# A helix and an arginine-bearing loop: designing against a DUF1993 protein

An arginine, long, flat-tipped and positively charged, sits in a loop on the target, a DUF1993 domain-containing protein from Sordariales. Nearby, a target helix displays two methionines among charged side chains. A 71-residue minibinder with two helices spans both features. Every structure and binding effect described here comes from prediction rather than measurement.

Target sequence: MPSPSSGPLPLSLCDFALPIFCNGLGSLLHILEEARKFAQKQGLNADDVYAQARLIEDQLPLGFQVQNAVQTVMINLGRMKGRQRNIDNPFDKFDKTFEEMEMRVSMAQVEVRKVMEEHTDTRDEELIDIRAGGRPLKVTVREAVQLHGIPNFLFHITTAYSILRAKGVPLGKADFILGFVGLAM

Starting binder: MSEEVKRKLEQALEKAEEMSEALDKAEEEVFEESEDGDDEEADEILKALSKLKFAAFMIMMRAKRILERLE

Residues numbered 83 and above belong to the target, and lower numbers to the binder. The binder's first helix reaches Arg83 and Lys114. Its second runs from the loop arginine, Arg85, across Met103 and Met107 to Glu99. Each design is built on, and compared with, the best so far, called the working design.

## The methionine patch and its borders

The first design combines E27F, D38N and F54Y. Glu27 and Asp38 have no lasting hold on the target, while Phe54 lies against Glu100, Met103, Arg104 and Met107. This design ranks far worse, and no reliable binding arrangement emerges. A hydroxyl may be hard to accommodate at such an enclosed position, though the other mutations could contribute.

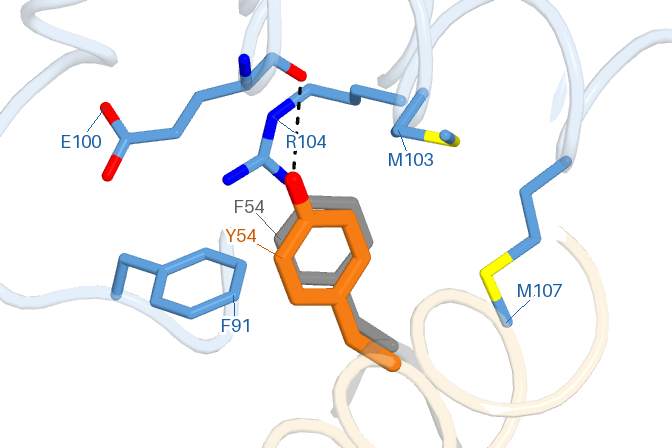
F54Y beside the target's Phe91, Glu100, Met103, Arg104 and Met107, with the old side chain gray, the new one orange and target residues blue. Throughout, dashed lines are the polar contacts of just the one model drawn; the text follows the consensus of the predictions, so the two can differ.

Next come S50E, K53T and M61K. Ser50 makes no steady contact, Lys53 rests on Met107, and Met61 on Met103. Predicted affinity falls. Lys61 keeps Met103, touches Glu99 and forms a salt bridge with Glu102, but Glu50 finds no partner and Thr53 only grazes Met107. The Lys51–Asp92 bridge and the Phe57–Ser106 contact also disappear. These losses seem to outweigh the new charge pair.

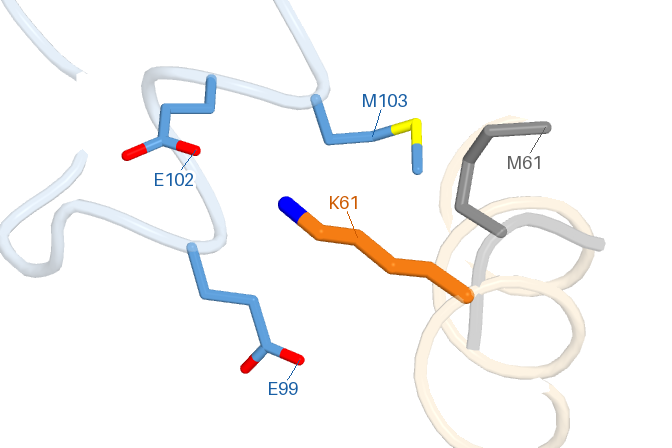
M61K with the target's Glu99, Glu102 and Met103.

E28A, F54V and F57L alter Glu28, which pairs with Arg83, and both rings on the methionines, Phe57 also touching Ser106. The design ranks far worse and cannot be placed on the target with confidence. Flexible methionines mould well to aromatic faces, so smaller side chains plausibly cover them poorly, and alanine cannot form the salt bridge.

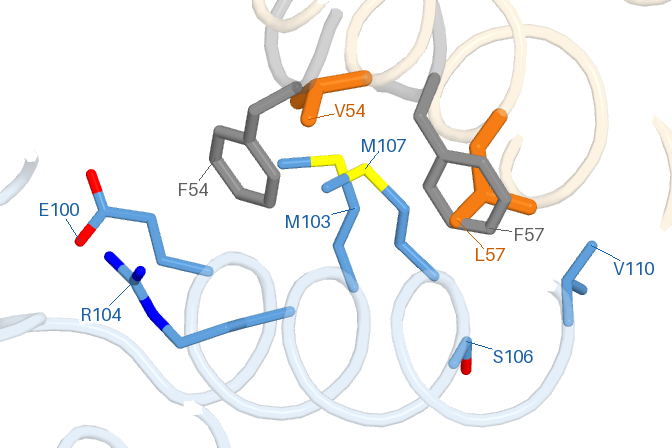
F54V and F57L with the target's Glu100, Met103, Arg104, Ser106, Met107 and Val110.

Another design joins E27A, D38P and F57L. Of the original residues, only Phe57 engages the target steadily, at Met103, Ser106 and Met107. Predicted affinity falls sharply, again with no dependable arrangement. Leu57 is a suspect, being shared with the previous design, but proline could also distort the binder's loop.

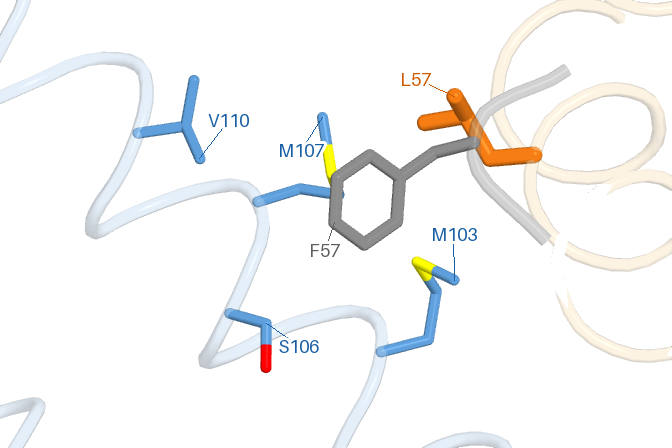
F57L with the target's Met103, Ser106, Met107 and Val110.

G37D, F57E and R65Y replace a glycine that skims Arg85, the same phenylalanine, and an arginine paired with Glu99. The modelled interface deteriorates. Asp37 only brushes Gln84, Arg85 and Asn86, Glu57 keeps the methionines but loses Ser106, and Tyr65 has no steady partner. Met61 gains Glu99 while Lys53 leaves Met107. Placing a carboxylate on nonpolar surface and removing a salt bridge are both likely costs.

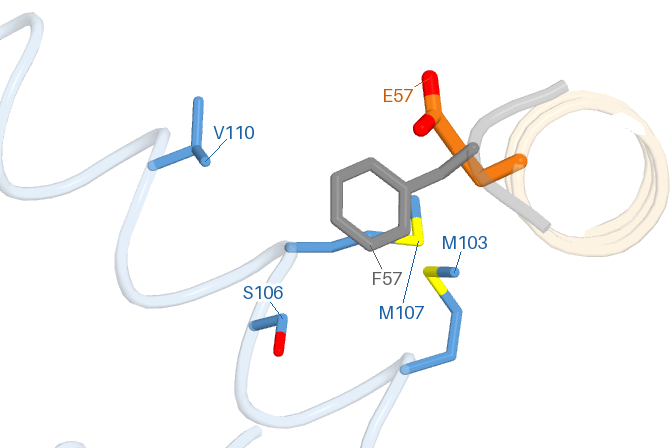
F57E with the target's Met103, Ser106, Met107 and Val110.

F31L and K53E change the ring lying on Arg83 and the lysine lying on Met107. The result ranks far worse. Leu31 touches both Arg83 and Arg85, whereas Glu53 hardly reaches Met107. Leucine lacks a flat face to offer arginine, and glutamate has a shorter nonpolar stem than lysine, but these modest contact changes do not fully explain so large a drop.

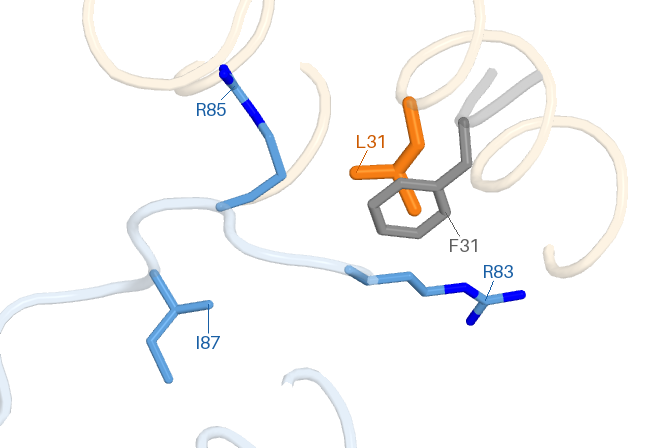
F31L with the target's Arg83, Arg85 and Ile87.

D24S, F54Y and R65N affect the bridge to Lys114, the central ring and a bridge to Glu99, respectively. Predicted affinity drops steeply. Ser24 and Asn65 lose their partners, and Tyr54 retains Met103, Arg104 and Met107 but not Glu100. Phe57 picks up Val110. With salt bridges removed at both edges, the tyrosine cannot be blamed alone, and the starting binder remains the working design.

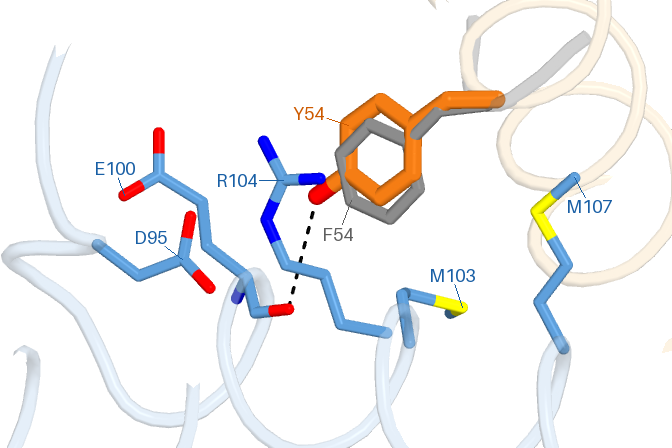
F54Y with the target's Asp95, Glu100, Met103, Arg104 and Met107.

## The Arg85 loop and the helical face

In F31H, D43N and R62W, the outgoing Phe31 lies on Arg83, Asp43 pairs with Arg85, and Arg62 with Glu99. The modelled interface improves, and this becomes the working design. His31 contacts both loop arginines. Asn43 hydrogen-bonds to Arg85 and the Asn86 backbone and rests on Ile87, while Trp62 lies against Glu99 and hydrogen-bonds to it. The binder's Ser34 and Asp36 gain backbone hydrogen bonds to Arg85, and Gly37 gains one to Asn86. An amide can both donate and accept hydrogen bonds, which may help the two loops knit together, although no mutation is tested alone.

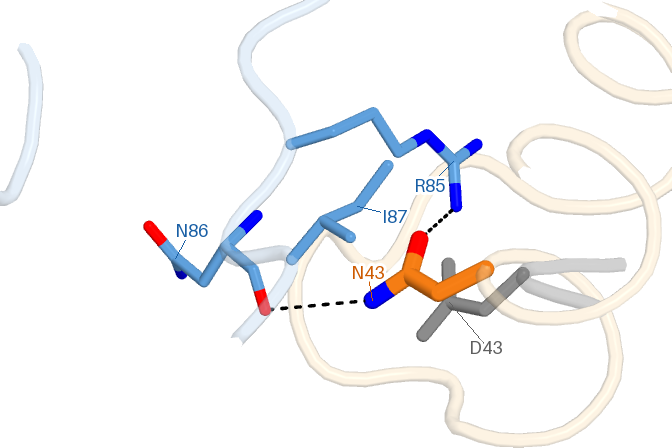
D43N with the target's Arg85, Asn86 and Ile87.

E28D, F57Y and M58K follow. Glu28 pairs with Arg83, Phe57 covers Met103, Ser106 and Met107, and Met58 touches Met103. This design ranks better, so all three mutations carry forward. Asp28 preserves the salt bridge, Tyr57 keeps the ring's contacts while hydrogen-bonding to Ser106, and Lys58 stays on Met103 while pairing with Glu100. The gain probably comes from adding polar partnerships without giving up nonpolar packing.

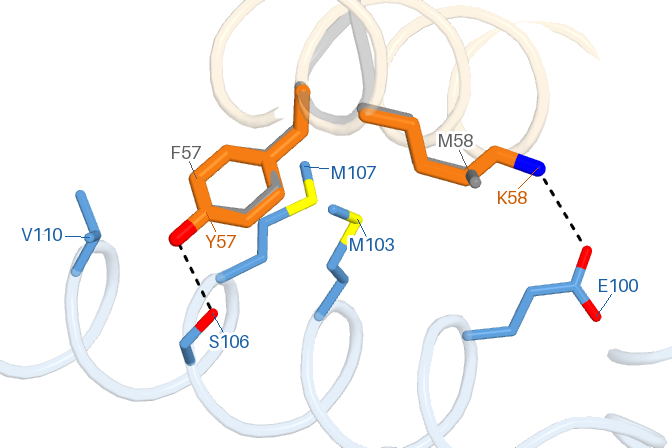
F57Y and M58K with the target's Glu100, Met103, Ser106, Met107 and Val110.

## The charged and polar rim

K47Y and K51H replace two lysines paired with Asp92, of which Lys47 also touches Pro90 and hydrogen-bonds to the Asn89 backbone. Predicted affinity falls. Tyr47 instead hydrogen-bonds to Lys93, His51 has no steady contact, and His31 gains a hydrogen bond to Arg85. Neutral contacts appear to be poor compensation for leaving Asp92 unpaired.

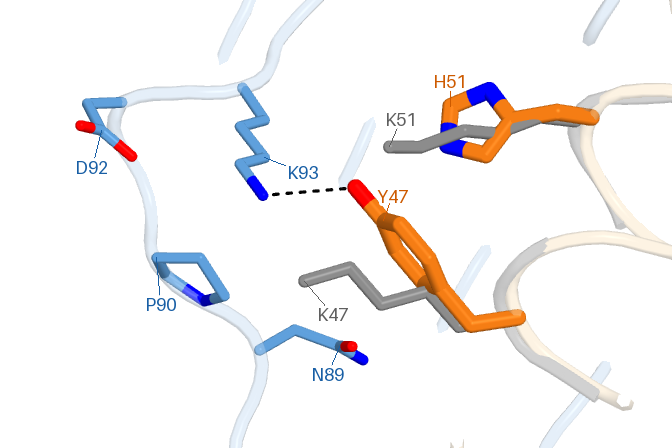
K47Y and K51H with the target's Asn89, Pro90, Asp92 and Lys93.

D28M and R65K act on the salt bridges to Arg83 and Glu99. The design ranks worse. Met28 makes only glancing contact with Arg83, whereas Lys65 maintains its bridge. His31 again bonds to Arg85, and Tyr57 loses its packing against Ser106. The missing negative charge at 28 is the likelier cause, though lysine may be an imperfect substitute at 65.

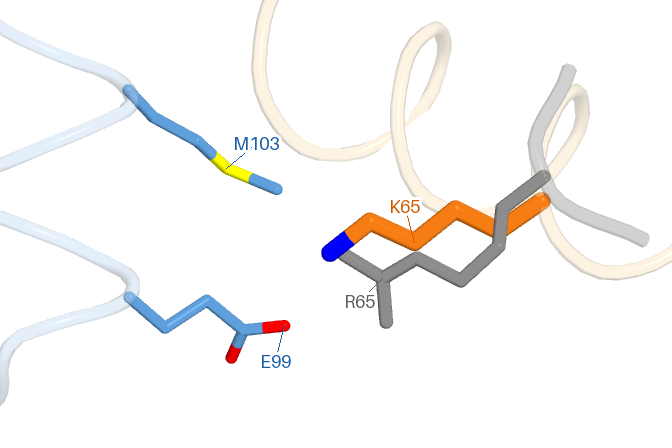
R65K with the target's Glu99 and Met103.

G37P and W62R change the glycine whose backbone bonds to Asn86 and the tryptophan on Glu99. Predicted affinity rises, and both mutations enter the working design. Pro37 keeps the backbone bond and leans on Arg85, the Ser34 side chain gains a hydrogen bond to Arg85, and Arg62 restores the original salt bridge. Proline may stiffen the loop in a useful shape. The result also suggests that tryptophan was not essential to the earlier gain.

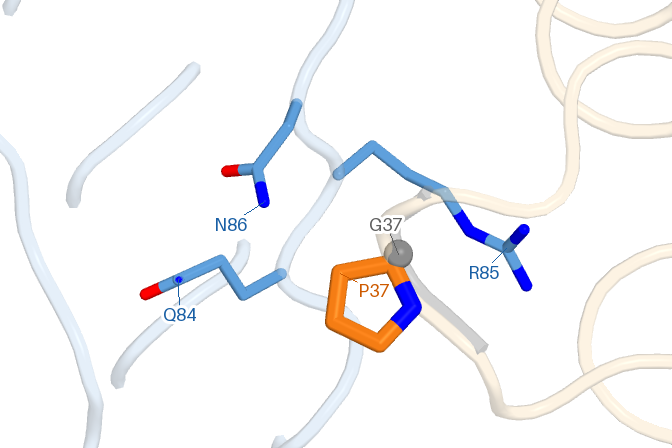
G37P with the target's Gln84, Arg85 and Asn86.

With D28E and R62D, the partners of Arg83 and Glu99 change again. The modelled interface deteriorates. Glu28 scarcely touches Arg83, although it formed a bridge in the starting binder. Asp62 puts negative charge next to Glu99, and Lys58 switches from Glu100 to Glu99. Repulsion and the lost bridges offer a reasonable explanation.

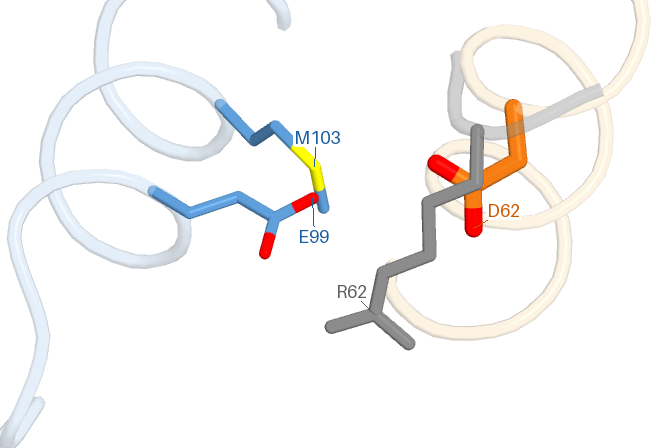
R62D with the target's Glu99 and Met103.

## The rings over Met103 and Met107

D24E and Y57W enlarge two residues: Asp24, which pairs with Lys114 close to the like-charged Glu111, and Tyr57, which covers the methionines and bonds to Ser106. The ranking is essentially unchanged, and the working design is kept. Glu24 has the same neighbours. Trp57 reaches Val110 and trades the Ser106 hydrogen bond for one to the Met103 backbone, while Phe54 loses Met107. Gains and losses seem to cancel.

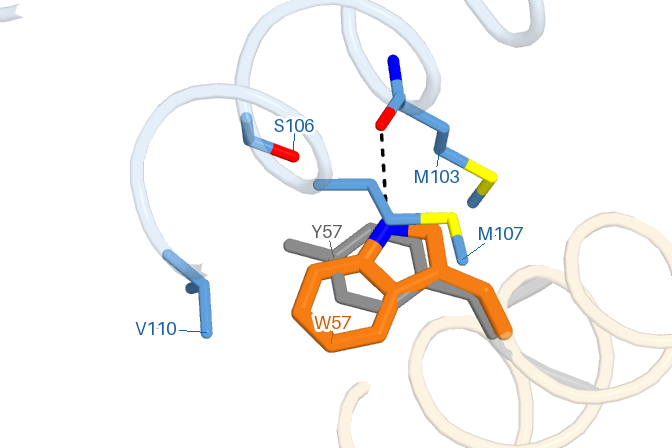
Y57W with the target's Met103, Ser106, Met107 and Val110.

S34E, P37Y and F54R replace the serine bonded to Arg85, the proline against Arg85 and Asn86, and the central phenylalanine. This design ranks far worse. The binder shifts, and Glu34 and Asp39 pair with Arg85, and Lys53 with Glu111. However, Tyr37 has no steady contact, His31 and Asp36 release Arg85, and Asp38 loses its hydrogen bond to Asn86. Arg54 still touches the methionines but sits near the positive Arg104. Repulsion and a disrupted loop probably outweigh the new salt bridges.

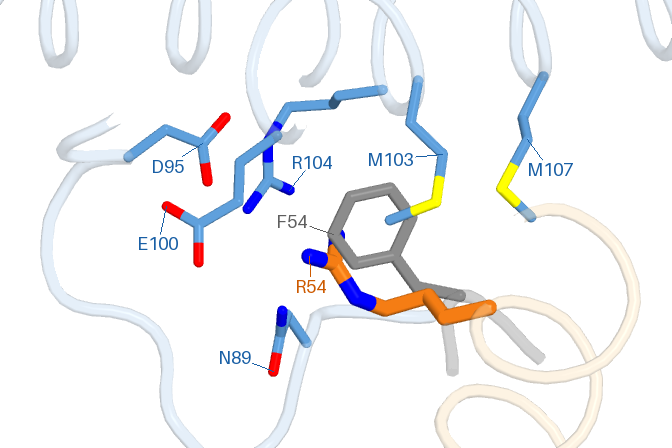
F54R with the target's Asn89, Asp95, Glu100, Met103, Arg104 and Met107.

## The assembled interface

The best design overall carries E28D, F31H, G37P, D43N, F57Y and M58K. It ranks far better than the starting binder, and its interface is predicted with confidence.

Final binder: MSEEVKRKLEQALEKAEEMSEALDKAEDEVHEESEDPDDEEANEILKALSKLKFAAYKIMMRAKRILERLE

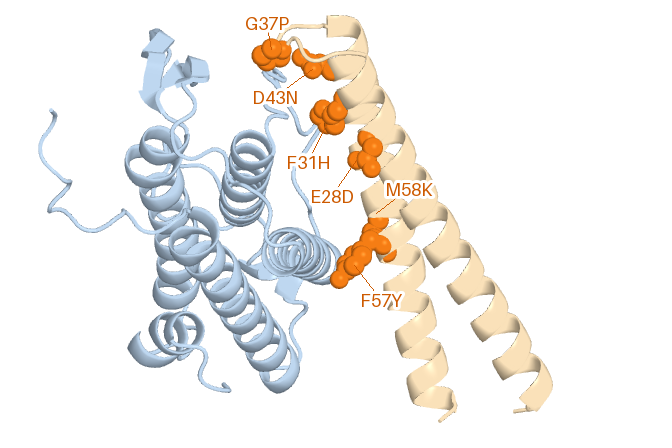
The final complex, with the target pale blue, the binder pale orange and side chains that differ from the start as orange spheres.

## What this target wants

Over Met103 and Met107, the predictions favor phenylalanine at binder position 54 and an aromatic ring at 57, where tyrosine also bonds to Ser106 and tryptophan appears tolerated. Long side chains flank them: Lys53, Lys58 and Met61. At the Arg85 loop, they favor a close fit rich in hydrogen bonds, supplied by His31, Ser34, Asp36, Pro37, Asp38 and Asn43.

Around the rim, they favor complementary charges: an acid at 24 for Lys114, aspartate at 28 for Arg83, lysines at 47 and 51 for Asp92, Lys58 for Glu100, and arginines at 62 and 65 for Glu99.

The predictions argue against replacing Phe54, putting leucine or glutamate at 57, shortening Lys53, leaving Asp92 or Arg83 unpaired, and placing like charges beside Glu99 or Arg104. Because mutations were always made in groups, each preference for a single position remains an inference.